Researcher: The target is a DUF1476 domain-containing protein from Sinorhizobium: MELTEREKALEERYILDFERSLRVRERRDSLFAGWAARALDRADATAYADEIADAGRAEAGDDDVLRKVLRDFESAGIPATREQLQEKMRALLFVAAEQLDAESTEARR

The starting antibody Fv, numbered sequentially along each chain, is: VH: QVQLQQPGTELVKPGASVKLSCKASGYTFTSYNMHWVKQRPGQGLEWIGHILAYDGWTNYNEKFKRMATLTVDKSSSTAYMQLSSLTSEDSAVYYCARGLLSGGKLADYWGQGTSVTVSS VL: EIQMTQTTSSLSASLGDRVTISCRASQDSDFGPNWYQQKPDGTVKLLIYYTNKLASGVPSRFSGSGSGTDYSLTISNLEQEDIATYFCQQISNGIVTFGGGTKLEIK

Structure prediction before any mutation:
């Protein structure tokens, strides 16, 4: 009984952590798409965000998104390295986490 | 219409730093990036790096990464490049050039260049 | 990083001539080079982008061609105002590289 209740609590915490990590990454990708759309001077940032989301579905991790943005930047004549784009995505991950935490706090209040 | 205004000359001593300016007009400054290019007398063009005007994101040629720092001031539509620890090999003309008007164009409008002379 | 070589550093030609300036890349590129004109007073402008696309306001006597590693800029019907140094330029893996330049003079 006690061990079963503890196991259920740990499992629920792991599920919530996983679901939060997915929402944080989704927010990060949206922020990254908006940033890249401005760098590319795209008139419709929503359309570019859809292109990024489509690229992100194909494989685990960030590889397809990074390849797409690298190709788009090079095509547009904007010098960028994979490492610098990865650094930008990492920075935006923290921004995304802070935004989601702030939104959760607002919802409780 | 599009203009990139650079001071004509700078005289600096070895070991000093200099901050070069590039004042943009005739377009929406934050919608473009700014490139910086070096040309020694009688030599070709070397790309130093670029900066996105809207958030200050930069990419540098590794050769210049330890001596050059790119910044922007959005309120004055001005891009800056600081060069540090100058030697006589840094005597050159330094151009700013606007990037991204349409796909594939690295630098479509260029400033007149600033001639930097490093001497005692 | 990609190296851009313009083996001809200086070229002389007569008014009305057709002039070809070569640029060789050290490896294949997906997008091909841009070309820039630098006048004797230091003024620089974009002529050609993506190998063969003419920039706005550039006279049609300028053209670009090439593929793989070998590219060229052609000036037909050479005019006095074409006295300049011409540079090819490429982006590869986030690095921008210029060729060494070809100085064009009129006889």

All structures and binding outcomes here are predictions; none come from measurements.

How does heavy H50→Q affect the bound state?

Modeller: It is predicted to destabilise it. This CDR-H2 histidine packs against target loop residue P79 and hydrogen-bonds to its backbone. The glutamine mutant has no reliable pose, but a flexible amide may hold proline less well than a ring does.

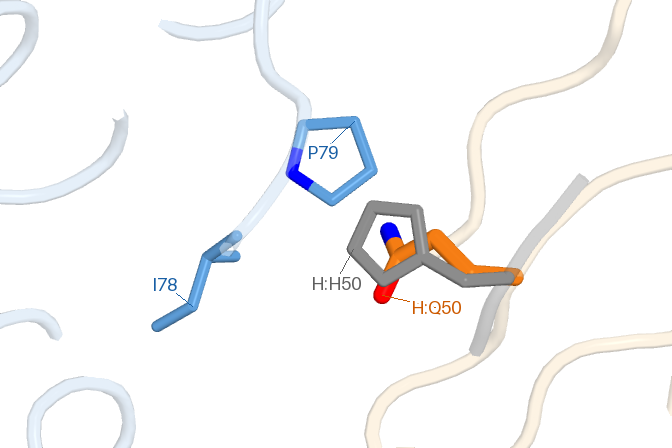
Heavy H50→Q beside target I78 and P79, with the old side chain gray, the new one orange and the target blue. The close-ups each come from a single predicted structure, whose polar contacts are dashed; some don't hold up in repeat predictions, and the text doesn't count them.

Researcher: Is heavy Y54→G, L100→R and G103→S with light F31→L an improvement or a regression?

Modeller: A predicted regression, with an uncertain pose. Glycine removes the CDR-H2 ring lying against target W35, R38 and A39, and leucine replaces the CDR-L1 ring against target E74 and S75. The two CDR-H3 positions only graze target A76 beforehand. Lost packing is plausible, but no edit is isolated.

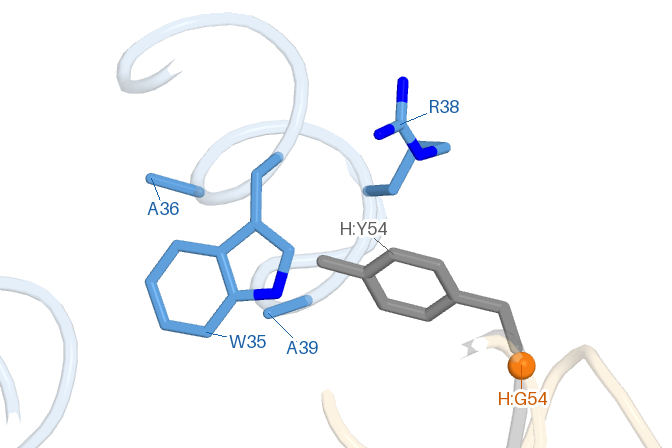
Heavy Y54→G with target W35, A36, R38 and A39.

Researcher: Does heavy W57→F and L106→M with light F31→W and G94→Y bind more tightly than our reference, the starting design?

Modeller: No, less tightly, by prediction. Heavy W57 in CDR-H2 spans target W35, F73, A80, Q84 and L85, which a smaller ring may not manage. Heavy L106 in CDR-H3 and light G94 in CDR-L3 both adjoin target P79. Without a dependable pose, the cause stays open.

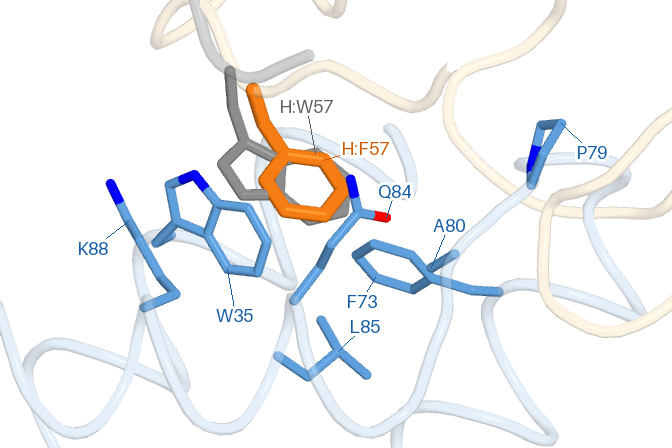
Heavy W57→F overlaid on the earlier pose, near target W35, F73, Q84 and L85.

Researcher: Would swapping in heavy Y54→E and W57→I improve our hit?

Modeller: No, it is a predicted setback. Both rings flanking target W35 go, one for a charge and one for a shorter, branched side chain. The pose is unresolved, though I suspect this helix surface prefers aromatics.

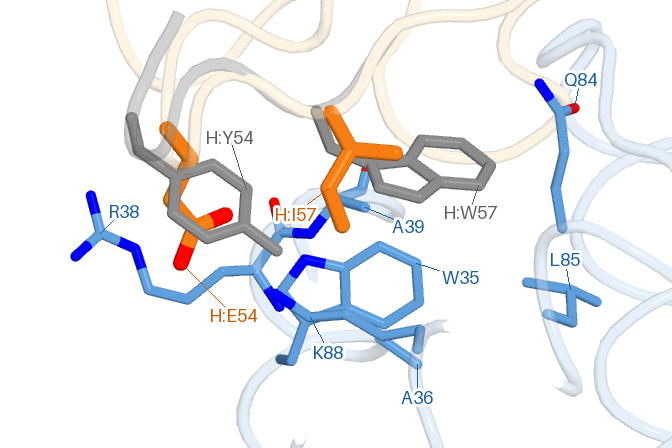
Heavy Y54→E and W57→I overlaid on the earlier pose, near target W35, R38 and L85.

Researcher: Is heavy S102→W tolerated without loss of affinity?

Modeller: No, predicted affinity falls. The CDR-H3 serine only brushes target A76. Tryptophan may be too bulky here, although no trustworthy pose shows a clash.

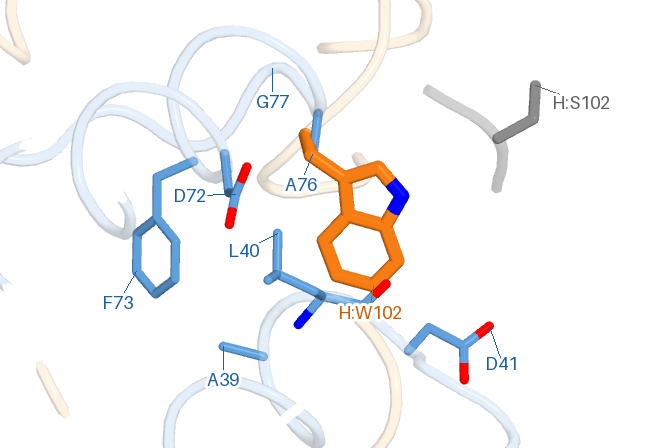
Heavy S102→W overlaid on the earlier pose, near target L40, F73 and A76.

Researcher: What does heavy Y54→F do to the bound state?

Modeller: It stabilises it greatly in the prediction, and this mutant becomes the reference. Tyrosine's hydrogen bonds to the side chain and backbone of target W35 disappear, while the ring stays against W35, R38 and A39. Perhaps those bonds never repay the cost of taking the hydroxyl out of water.

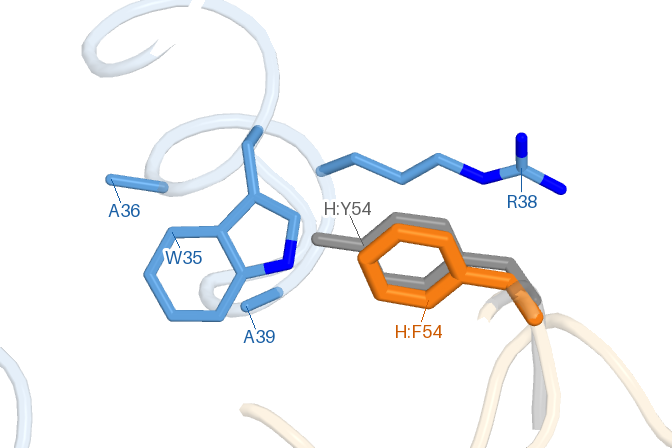
Heavy Y54→F with target W35, A36, R38 and A39.

Researcher: For binding, is heavy L100→R with L101→T a step forward or back?

Modeller: A predicted step forward, and both CDR-H3 edits are kept. Heavy L100 has no lasting contact in the reference, whereas arginine forms a salt bridge with target loop residue D41. Heavy 101 shifts from target A39 to L40. The charge pair is the likelier cause, but the edits come together.

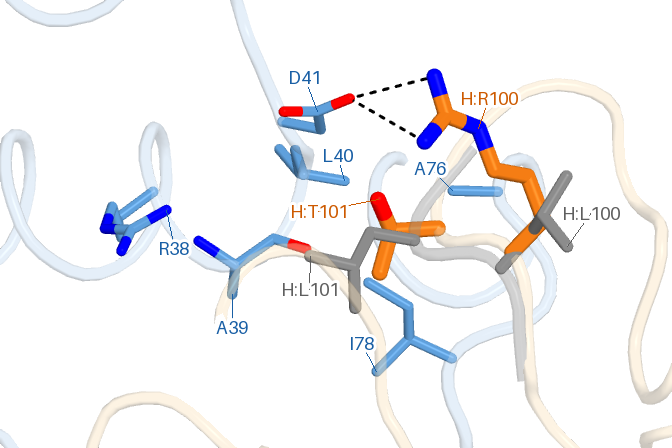
Heavy L100→R and L101→T with target A39, L40 and D41.

Researcher: Does heavy N59→V bind more tightly than the reference?

Modeller: Yes, it is expected to, so it carries forward. This CDR-H2 position gives up a hydrogen bond to target Q84 but still rests against it. A compact nonpolar group may be cheaper to bury there than an amide.

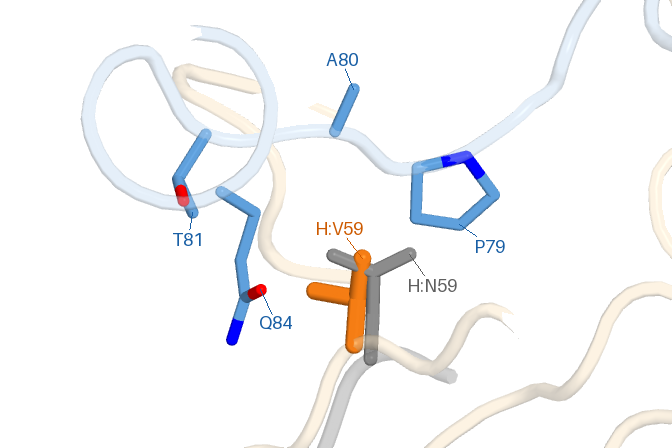
Heavy N59→V with target P79, A80, T81 and Q84.

Researcher: Would light Y50→N improve our hit?

Modeller: No, it is predicted to be a lateral change, and the reference stands. The CDR-L2 tyrosine hydrogen-bonds to the backbone of target S75, while asparagine makes no persistent contact. That bond seems to contribute little.

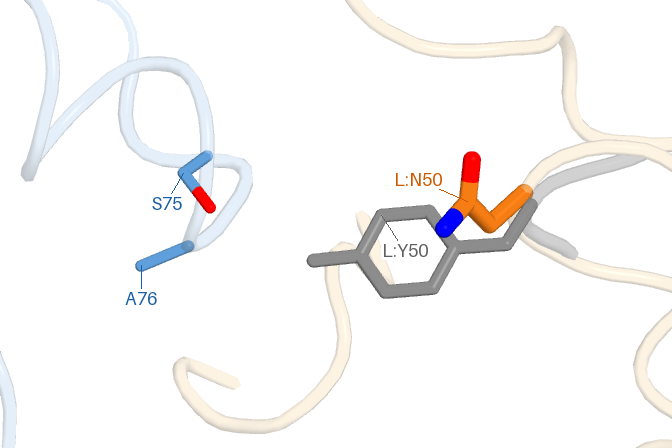
Light Y50→N with target S75 and A76.

Researcher: Are light I91→K and N93→G tolerated?

Modeller: No, much predicted affinity is lost, and the pose becomes uncertain. In CDR-L3, I91 sits against target G77, while N93 skims target E74, A80 and T81. Lysine could bury an unpaired charge and glycine could loosen the loop; I cannot separate the two.

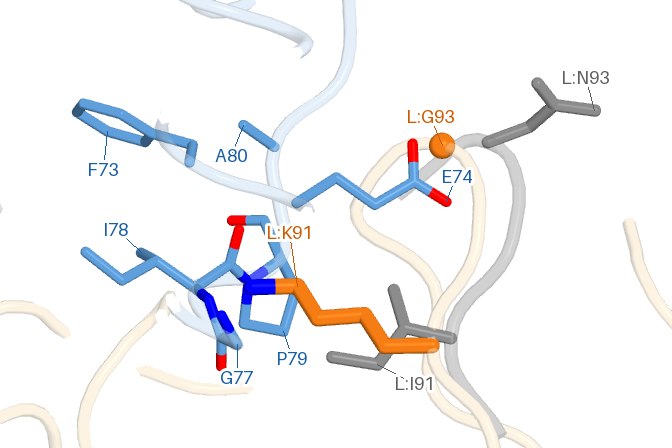
Light I91→K and N93→G overlaid on the earlier pose, near target E74, G77 and A80.

Researcher: How does light G94→A affect the bound state?

Modeller: It is computed to destabilise it. Glycine lightly touches target P79, A80 and T81, and alanine packs against the last two. The added contact does not explain the loss; the binder's loop may need glycine's backbone freedom.

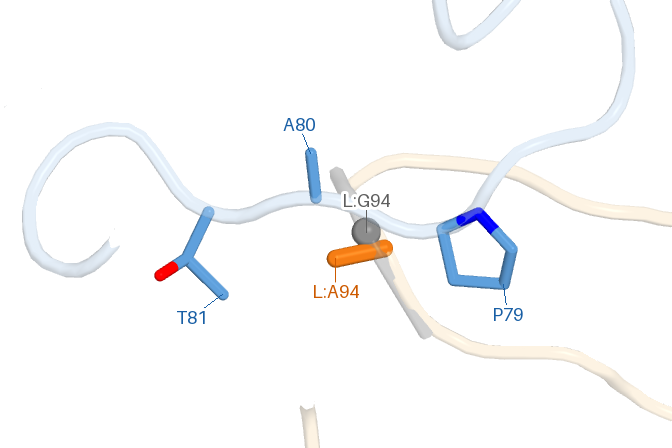
Light G94→A with target P79, A80 and T81.

Researcher: Is heavy L106→E with light G94→F an improvement or a regression?

Modeller: A large predicted regression. A carboxylate replaces the leucine against target P79, and a ring goes where even alanine is disfavoured. Either could disrupt the fit around the proline, but there is no reliable pose to check.

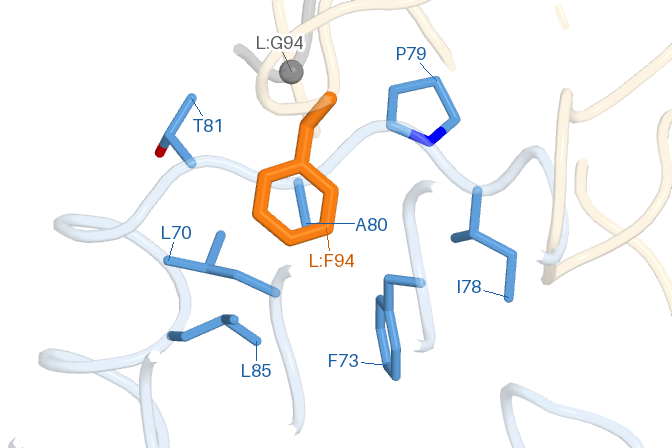
Light G94→F overlaid on the earlier pose, near target P79, A80 and T81.

Researcher: Does light Y50→A bind more tightly?

Modeller: No, about as tightly, by prediction, so the reference stays. Like asparagine, alanine loses the bond to target S75 at no evident cost, suggesting that the ring is dispensable too.

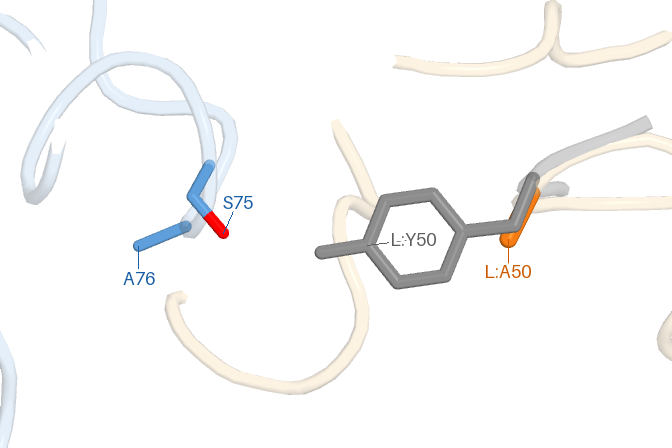
Light Y50→A with target S75 and A76.

Researcher: Would heavy H50→Y and D55→V with light F31→D and V96→L improve our hit?

Modeller: No, it is a major predicted setback, with no convincing pose. Heavy D55 in CDR-H2 can no longer hydrogen-bond to target W35 or pair with target K88. Light D31 could repel target E74. Heavy 50 and light 96, in CDR-L3, both grow beside target P79. Any of these might contribute.

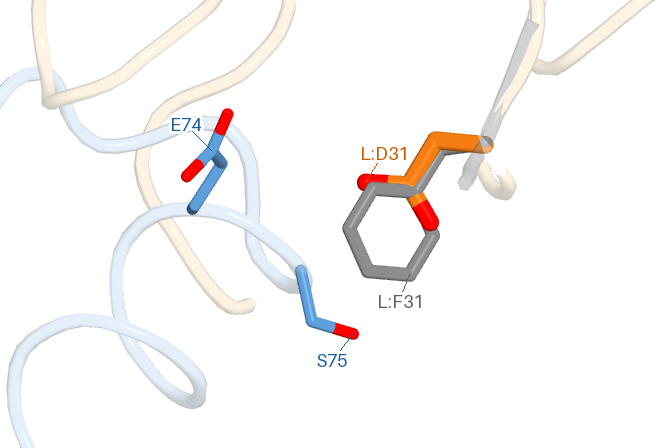
Light F31→D overlaid on the earlier pose, near target E74 and S75.

Researcher: Are heavy S102→I and L106→G with light F31→Y and N93→K tolerated?

Modeller: Yes, predicted affinity even improves, and all four are kept. Heavy 102, previously without stable contact, now lies against target P79 and makes a backbone-to-backbone hydrogen bond with target G77. Heavy 106 releases P79, so isoleucine may be taking over leucine's role.

Light 31 moves from target E74 and S75 to cover S75, A76 and G77, hydrogen-bonding to the backbone of S75 and A76. Light K93 remains peripheral. Elsewhere, heavy V59 reaches target P79 and A80, heavy framework K65 forms a salt bridge with target E83, and light Y50 loses its bond. No single edit can take the credit.

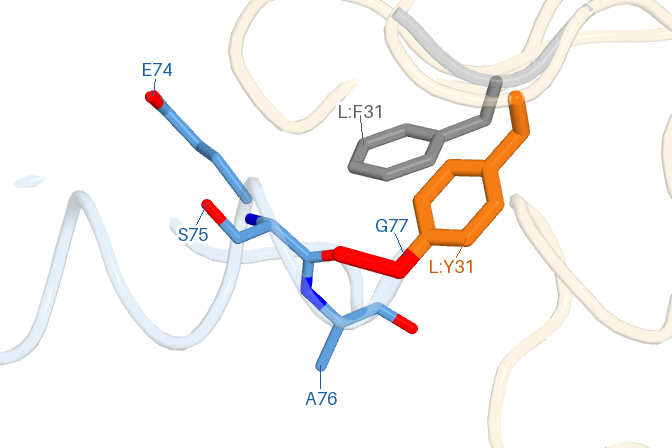
Light F31→Y with target E74, S75, A76 and G77, the old binder overlaid on the new pose.

Researcher: What does heavy W57→Y do to the bound state?

Modeller: It destabilises it severely in the prediction, leaving the pose uncertain. Tryptophan contacts target W35, F73, A80, Q84, L85 and K88, and hydrogen-bonds to the backbone of Q84. Tyrosine probably cannot reproduce that breadth and bonding geometry, consistent with the losses in the mutants containing phenylalanine or isoleucine here.

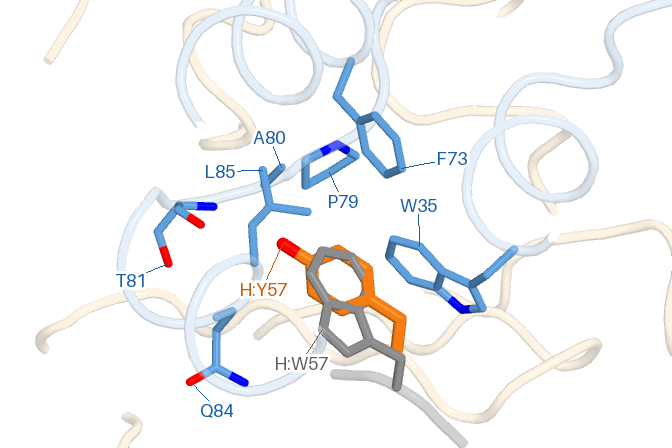
Heavy W57→Y overlaid on the earlier pose, near target W35, F73, Q84 and L85.

Researcher: Which design is best overall?

Modeller: The reference, predicted to bind far better than the start, with a confidently modelled interface. It carries heavy Y54→F, N59→V, L100→R, L101→T, S102→I and L106→G, plus light F31→Y and N93→K: VH: QVQLQQPGTELVKPGASVKLSCKASGYTFTSYNMHWVKQRPGQGLEWIGHILAFDGWTVYNEKFKRMATLTVDKSSSTAYMQLSSLTSEDSAVYYCARGRTIGGKGADYWGQGTSVTVSS VL: EIQMTQTTSSLSASLGDRVTISCRASQDSDYGPNWYQQKPDGTVKLLIYYTNKLASGVPSRFSGSGSGTDYSLTISNLEQEDIATYFCQQISKGIVTFGGGTKLEIK

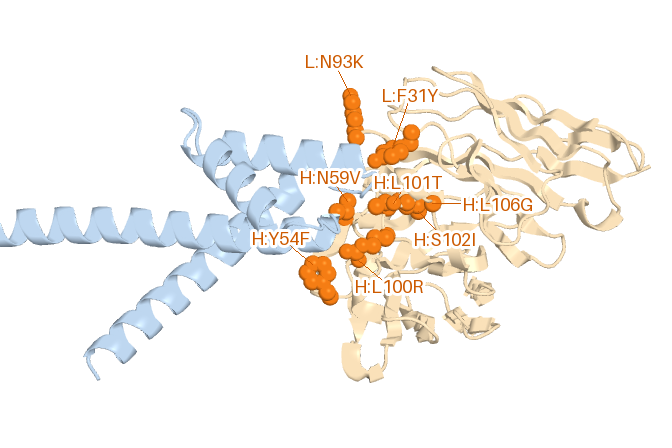
The final complex, with the target pale blue, the binder pale orange and changed side chains as orange spheres.

Researcher: What does this target want from a binder?

Modeller: The predictions favour hydrophobic rings around target W35: phenylalanine at heavy 54 and tryptophan at heavy 57, supported by heavy L52. They also favour enclosing target P79 with heavy H35, W47, H50, V59 and I102 and light I91, while light Y31 and the CDR-H3 backbone hydrogen-bond to the target backbone from S75 to G77. Heavy D55, K65 and R100 supply charges complementary to target K88, E83 and D41, though none is tested alone.

Light 50 accepts smaller residues. The predictions argue against replacing heavy H50, heavy W57 or light G94, restoring the hydroxyl at heavy 54, or putting tryptophan at heavy 102. Less certainly, since those edits come in groups, they disfavour new charges at heavy 106 and light 91, beside the target's proline loop.